# An antibody Fv against a DUF4279 domain-containing protein

A tyrosine on one of the target's helices meets both antibody chains, offering a ring to pack against and a hydroxyl to hydrogen bond with. The target is a DUF4279 domain-containing protein from Bacillota, possibly just one domain of it. All structures and outcomes here are computed, and none has been confirmed by experiment.

Target sequence: MSATRVKVKLTIEGEDLDPNIVTEKIGLTPNITHKRGEKLKNNRTRRHGSWGIIQEFEESYDISIQLNKLLGLITNKEDKLLYIKEMYSCTIIVSVIIEIENKEVPGIVIEEGFSSLVSKIGADIDIDIYIMS

Starting Fv: VH: DVQLQESGPSLVKPSQTLSLTCSVTGDSISSYAWSWIRKFPGNRLEYMGYVTSSGSTKYNPSLKSRISITRDTSKNQYYLDLNSVTTEDTATYYCANYVLEYWGQGTLVTVSA VL: DIVLTQSPATLSVTPGNSVSLSCRASQSVSTDLHWYQQKSHESPRLLIKADNIRMSGIPSRFSGSGSGTDFTLSINSVETEDFGMYFCQQTDNSPWTFGGGTKLEIK

In silico complex, binder last:
Amino acid sequence: MSATRVKVKLTIEGEDLDPNIVTEKIGLTPNITHKRGEKLKNNRTRRHGSWGIIQEFEESYDISIQLNKLLGLITNKEDKLLYIKEMYSCTIIVSVIIEIENKEVPGIVIEEGFSSLVSKIGADIDIDIYIMS
Amino acid sequence: DVQLQESGPSLVKPSQTLSLTCSVTGDSISSYAWSWIRKFPGNRLEYMGYVTSSGSTKYNPSLKSRISITRDTSKNQYYLDLNSVTTEDTATYYCANYVLEYWGQGTLVTVSA
Amino acid sequence: DIVLTQSPATLSVTPGNSVSLSCRASQSVSTDLHWYQQKSHESPRLLIKADNIRMSGIPSRFSGSGSGTDFTLSINSVETEDFGMYFCQQTDNSPWTFGGGTKLEIK
Repeated sequence: MSATRVKVKLTIEGEDLDPNIVTEKIGLTPNITHKRGEKLKNNRTRRHGSWGIIQEFEESYDISIQLNKLLGLITNKEDKLLYIKEMYSCTIIVSVIIEIENKEVPGIVIEEGFSSLVSKIGADIDIDIYIMS
Repeated sequence: DVQLQESGPSLVKPSQTLSLTCSVTGDSISSYAWSWIRKFPGNRLEYMGYVTSSGSTKYNPSLKSRISITRDTSKNQYYLDLNSVTTEDTATYYCANYVLEYWGQGTLVTVSA
Repeated sequence: DIVLTQSPATLSVTPGNSVSLSCRASQSVSTDLHWYQQKSHESPRLLIKADNIRMSGIPSRFSGSGSGTDFTLSINSVETEDFGMYFCQQTDNSPWTFGGGTKLEIK
């Protein structure tokens, strides 16, 4: 039986970014890394490095639960995230992916603690909503 | 292009407060972090500290009790205050962005009776 | 504090020749080591960031290498405009610190 679910990821991307540097400085194991120049299909290559951590889909009716889990991972790493962003001219994005089932829409609240961290490190928040049923 | 320019007095008496202004053009200071650096006679450079886009500060521990870095986003300026100066604070003072890619021209401040 | 030791203190070179400038850190700074040039009466100019990333507008004759504690700035075929002071800086650990500098001068 399908249920409404939420996935959250933190992604850092930059032309000169080596994802191994992010792992070393942040001390978190990434789920996704790419280096500039990696081959893609159709003879294309990646134009930037990227580093990401993903909190996989879980059933949820309040996205703040997932955002607070991410906040817990990156609390006390704000200075290092800011350093990486500025040193490597990176974009930092928090992505929230919501798959709605049975018309059961989750609560969407960006709590003060999370918005404060996002502002401190200059990150964007991106929310993708998919209505499945 | 981002440009930075220091301004302030060139002579300060011992025990007074050294106060400098960094004027920034070409971008808004509210979006970035900004630094102060000084160069002593004899080519020794010292990183003094920074202020973030949220207004948080971090200072070199050697200056912690004497230094204050503030900003005024409406004027697109940020400031250095260094309290209780001695002749050992005589240096050329620079403002720069957080990662020291863009530098002001520098201003020599002499501390002398 | 992390101490950066630059050697030599002064390096005399004939234009056209190549040189290497050394910066050694008292503990590992990973790749968070940066190189600056400062000419008389000018502000420092960032040449190389994060060990080996050459800044836009910096001639290709400048290159950085090393990691951990031992870093080198190389200048191939030195030109007359290259003379001046060179500083290394680390940003791995607070407080951020600079080396004592190497003066590059005409032989």

Binder residues are marked HC (heavy chain) or LC (light chain), and unmarked residues belong to the target. Numbering runs sequentially along each chain and follows no antibody scheme.

That tyrosine is Tyr83, and around it lie the hydrophobic Leu82, Met87 and Tyr88 and the charged Lys25, Asp79 and Glu86. Each mutant is built on and compared with the current lead, initially the starting Fv.

## 1. HC K58N and HC Y98F

HC Lys58 in CDR-H2 forms a salt bridge with Asp79, while HC Tyr98 in CDR-H3 rests against Leu82, Tyr83 and Glu86. The double mutant is predicted to perform like the current lead, so neither mutation is kept.

HC Phe98 preserves the packing. HC Asn58 has no stable partner, but HC Tyr50 now hydrogen bonds to Asp79, perhaps making up for the lost salt bridge.

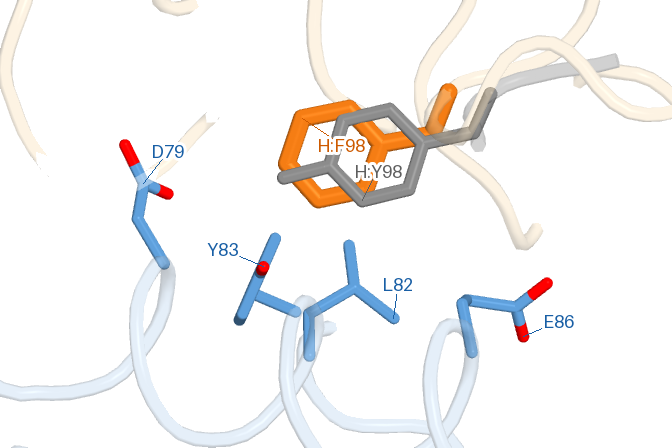
HC Y98F beside Asp79, Leu82, Tyr83 and Glu86, with the old side chain gray, the new one orange and target residues blue. Only one of the repeated predictions is pictured each time, with dashes for its possible hydrogen bonds; some don't hold up in repeat predictions, and the text doesn't count them.

## 2. HC A33S

HC Ala33 in CDR-H1 only grazes Glu86. Serine probably leaves the binder holding the target more tightly, and this mutant becomes the current lead.

HC Ser33 hydrogen bonds to Glu86 through both backbone and side chain. A small hydroxyl donor suits a carboxylate, which seems to outweigh HC Tyr98 slipping off Leu82.

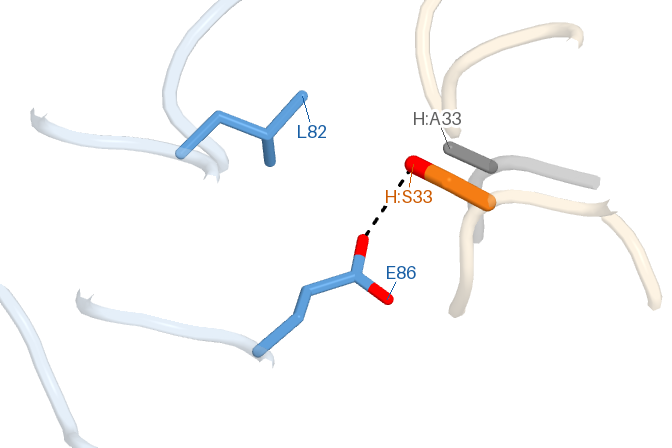
HC A33S with target Leu82 and Glu86.

## 3. LC H34K

LC His34 in CDR-L1 lies against Met87. With lysine here, predicted binding appears diminished, and the histidine stays.

LC Lys34 leaves Met87 to pack and hydrogen bond with Tyr83, while LC Asp32 loses its hold on that tyrosine and HC Thr52 loses Leu82. New HC contacts with Asp79 do not compensate. A flexible cation is probably a poor substitute for a ring beside methionine.

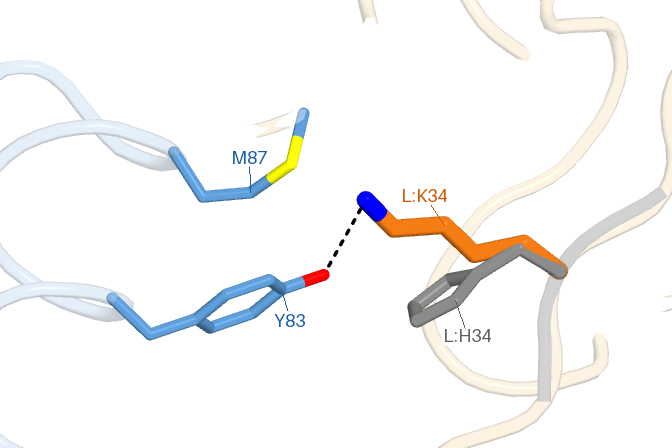
LC H34K with target Tyr83 and Met87, the old binder superimposed on the new pose.

## 4. HC S30T

HC Ser30 in CDR-H1 makes no lasting contact with the target. The threonine mutant is modelled as matching the current lead and is set aside.

HC Thr30 does not engage the target either, so its extra methyl presumably has nothing to act on.

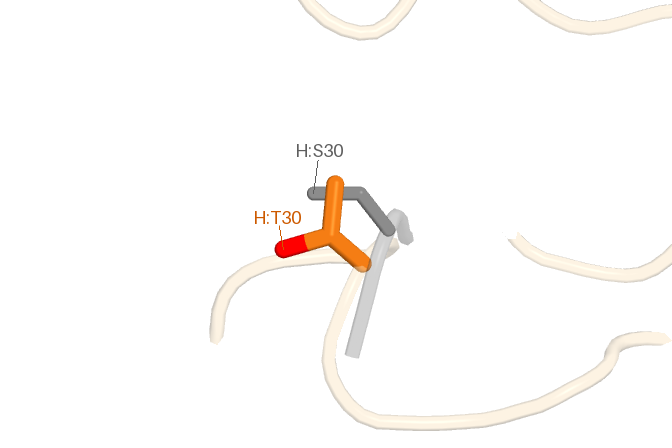
HC S30T, with no target residue near enough to be drawn.

## 5. HC Y32F and HC Y98F

HC Tyr32 in CDR-H1 brushes Glu86, and HC Tyr98 packs against Tyr83 and Glu86. Removing both hydroxyls is expected to leave binding about as tight, and both tyrosines remain.

The phenylalanines reproduce the old contacts. Together with the first mutant, this suggests that HC position 98 works through its ring.

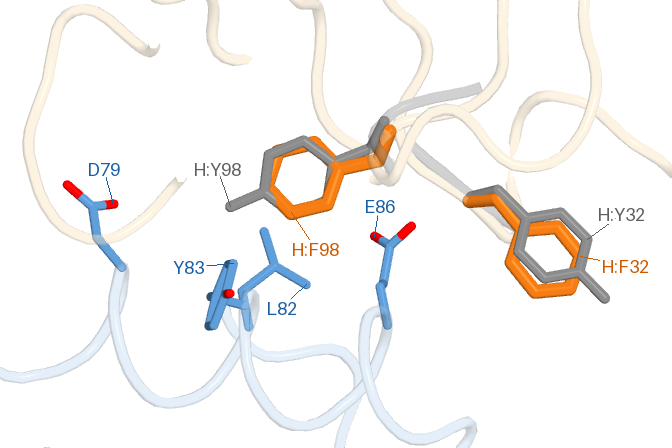
HC Y32F and HC Y98F with target Asp79, Leu82, Tyr83 and Glu86.

## 6. HC Y32R

HC Tyr32, still in marginal contact with Glu86, now becomes arginine. Computed binding appears enhanced, and the mutation is carried forward.

HC Arg32 also only skims Glu86, and the one new contact is a distant hydrogen bond from LC Ser30 to Glu24. Positive charge near the glutamate may help, but no salt bridge forms and the contacts do not clearly explain the gain.

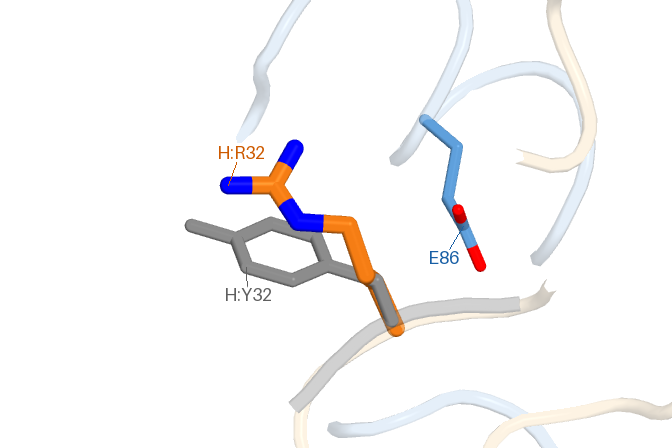
HC Y32R with target Glu86.

## 7. HC V99L

HC Val99 in CDR-H3 sits against Glu86 and Met87. The leucine mutant is predicted to underperform the current lead, so valine is retained.

HC Leu99 adds packing with Tyr83, but HC Ser33 loses its hydrogen bonds to Glu86 and HC Thr52 loses Leu82. The longer side chain probably nudges the neighboring loops out of position.

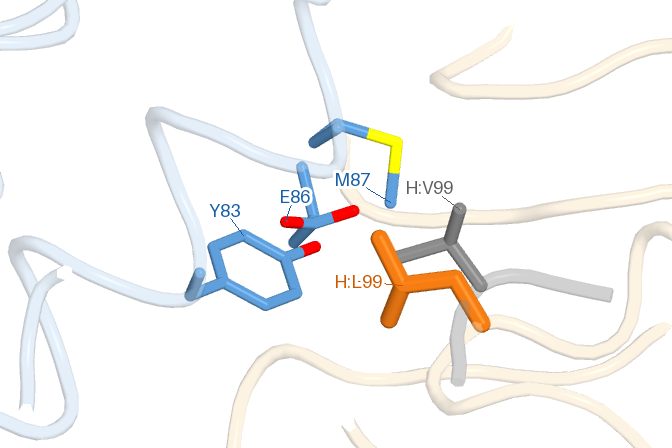
HC V99L with target Tyr83, Glu86 and Met87.

## 8. HC S33L

HC Ser33 anchors Glu86 through its backbone and hydroxyl. Leucine is expected to leave the binder holding the target far less tightly, and it is dropped.

HC Leu33 abandons Glu86 and packs on Leu82, which HC Thr52 no longer reaches. With serine ahead of both alanine and leucine, this position seems to call for a small hydrogen bond donor.

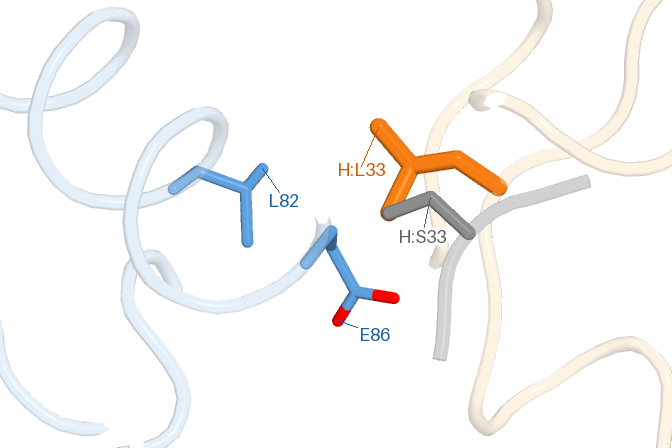
HC S33L with target Leu82 and Glu86.

## 9. LC T91I

LC Thr91 in CDR-L3 both packs and hydrogen bonds with Tyr83. With isoleucine, modelled binding appears sharply diminished, and the current lead stands.

LC Ile91 keeps the packing but has no hydroxyl. The pose shifts, LC Asp32 lets go of Tyr83 and HC Thr52 of Leu82, while HC Tyr50 and HC Ser54 find new contacts. Added bulk and lost polarity probably both unsettle the tyrosine's seat.

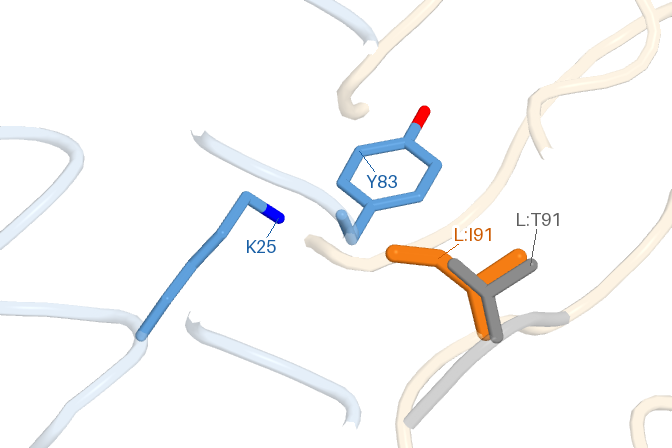
LC T91I with target Lys25 and Tyr83, the old binder superimposed on the new pose.

## 10. HC R32F and LC D32S

HC Arg32 lightly touches Glu86. LC Asp32 in CDR-L1 forms a salt bridge with Lys25 and also packs and hydrogen bonds with Tyr83. In the prediction, the double mutant falls far below the current lead and is discarded.

HC Phe32 still grazes Glu86, while LC Ser32 manages only a hydrogen bond to Lys25. Losing the salt bridge and the Tyr83 contacts looks costly, but the favorable arginine is gone too, so the damage cannot be apportioned.

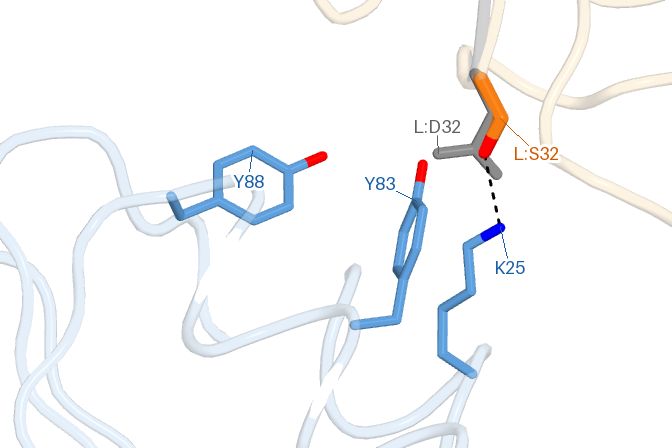
LC D32S with target Lys25, Tyr83 and Tyr88.

## 11. LC S30T

LC Ser30 in CDR-L1 hydrogen bonds to Glu24. Threonine probably leaves the binder holding the target just as tightly, and serine stays.

LC Thr30 gives up that bond and merely brushes Lys25, suggesting that the link to Glu24 contributes little.

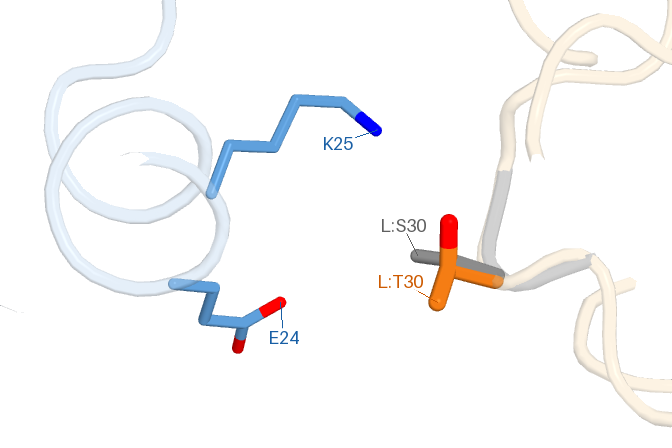
LC S30T with target Glu24 and Lys25.

## 12. HC S53L and LC T31N

HC Ser53 in CDR-H2 just reaches Leu82 and Ser119, and LC Thr31 in CDR-L1 just reaches Ile21. With both mutations, predicted binding appears enhanced, and the pair enters the current lead.

HC Leu53 packs against Leu82 and Gly122, where the absence of a side chain may leave room for it. The amide of LC Asn31 hydrogen bonds to Lys25 and Tyr88. Either mutation, or both, could account for the gain.

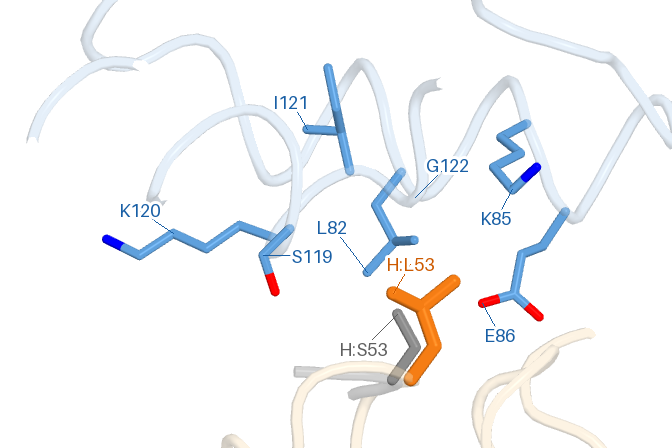
HC S53L with target Leu82, Lys85, Glu86 and the stretch from Ser119 to Gly122.

## 13. LC N31Y

LC Asn31 links Lys25 and Tyr88 by hydrogen bonds. The tyrosine mutant is computed to perform like the current lead, which keeps its asparagine.

LC Tyr31 loses those bonds and only grazes Glu24, but LC Asp92 picks up a salt bridge with Lys25. Either the asparagine's bonds matter little or the new bridge replaces them.

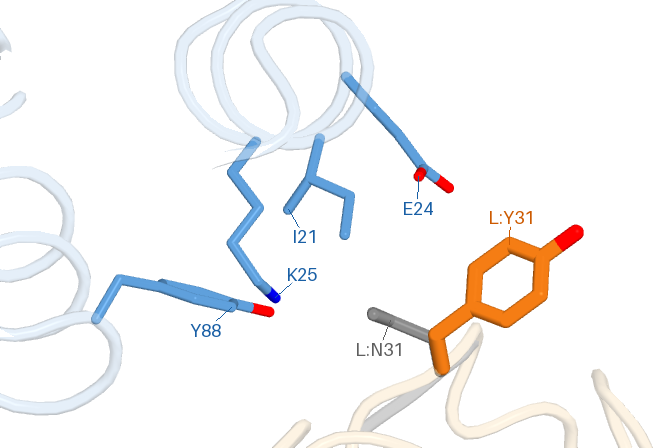
LC N31Y with target Ile21, Glu24, Lys25 and Tyr88.

## 14. LC T91R

LC Thr91, with its hydrogen bond and packing at Tyr83, is replaced by arginine. This is expected to leave the binder holding the target less tightly, and threonine is retained.

LC Arg91 makes both kinds of contact, yet LC Asn31 loses its hydrogen bonds and LC Ala50 comes off Tyr88. Taken with the larger penalty for isoleucine, this suggests that the position needs both polarity and small size.

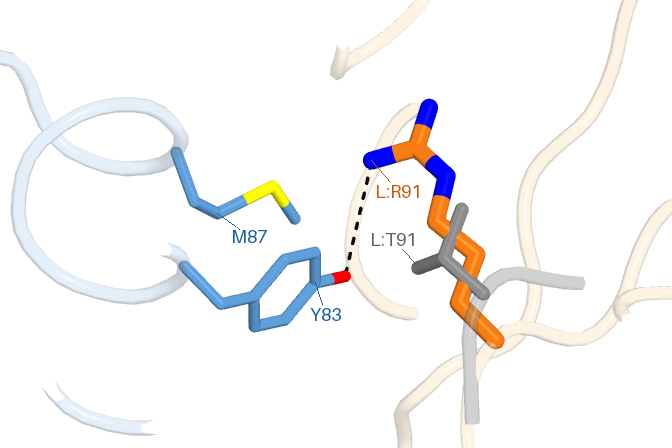
LC T91R with target Tyr83 and Met87.

## 15. HC S54Q

HC Ser54 in CDR-H2 makes glancing contact with Ser119 and Lys120. With glutamine, modelled binding appears unaffected, and the mutation is not kept.

HC Gln54 packs against both residues, but extra contact at this polar rim seems to be worth little.

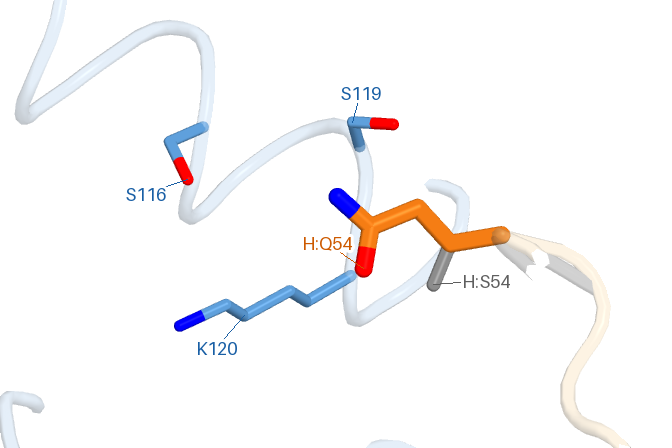
HC S54Q with target Ser116, Ser119 and Lys120.

## What the target wants from a binder

The best design is mutant 12, carrying HC Y32R, HC A33S, HC S53L and LC T31N. It is predicted to bind far better than the starting Fv, with a confidently modelled interface.

Its sequence: VH: DVQLQESGPSLVKPSQTLSLTCSVTGDSISSRSWSWIRKFPGNRLEYMGYVTLSGSTKYNPSLKSRISITRDTSKNQYYLDLNSVTTEDTATYYCANYVLEYWGQGTLVTVSA VL: DIVLTQSPATLSVTPGNSVSLSCRASQSVSNDLHWYQQKSHESPRLLIKADNIRMSGIPSRFSGSGSGTDFTLSINSVETEDFGMYFCQQTDNSPWTFGGGTKLEIK

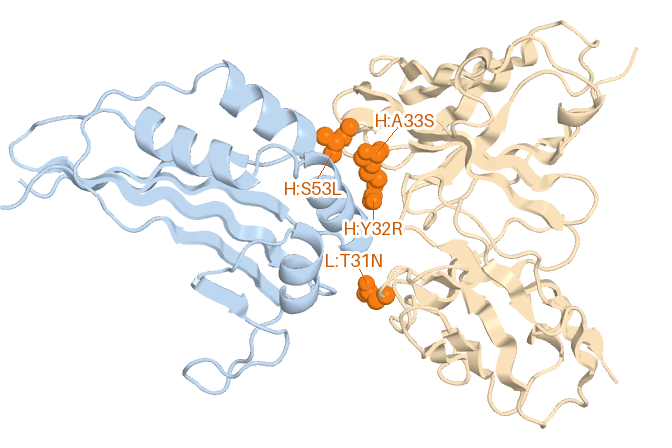
The whole final complex, with the target pale blue, the binder pale orange and side chains that differ from the start as orange spheres.

The predictions favor a close enclosure of Tyr83. It is built from small, polar LC Thr91, acidic LC Asp32, which also pairs with Lys25, and the rings of LC Trp96 and HC Tyr98, where phenylalanine seems to serve too. At Glu86 they favor a small donor, HC Ser33, with arginine nearby at HC position 32.

Met87 is best served among the variants tried by LC His34 and compact HC Val99. LC Lys49 also contacts it and pairs with Asp16, while LC Ala50 and LC Ile53 cover Tyr88, though these positions are untested. HC Leu53 against Leu82 and Gly122 is favored together with LC Asn31. The rim, at HC positions 30 and 54 and LC position 30, looks tolerant of modest changes.

The predictions argue against larger side chains at HC positions 33 and 99 and LC position 91, and against lysine at LC position 34. At these tightly fitted positions, a new contact tends to cost the neighbors theirs.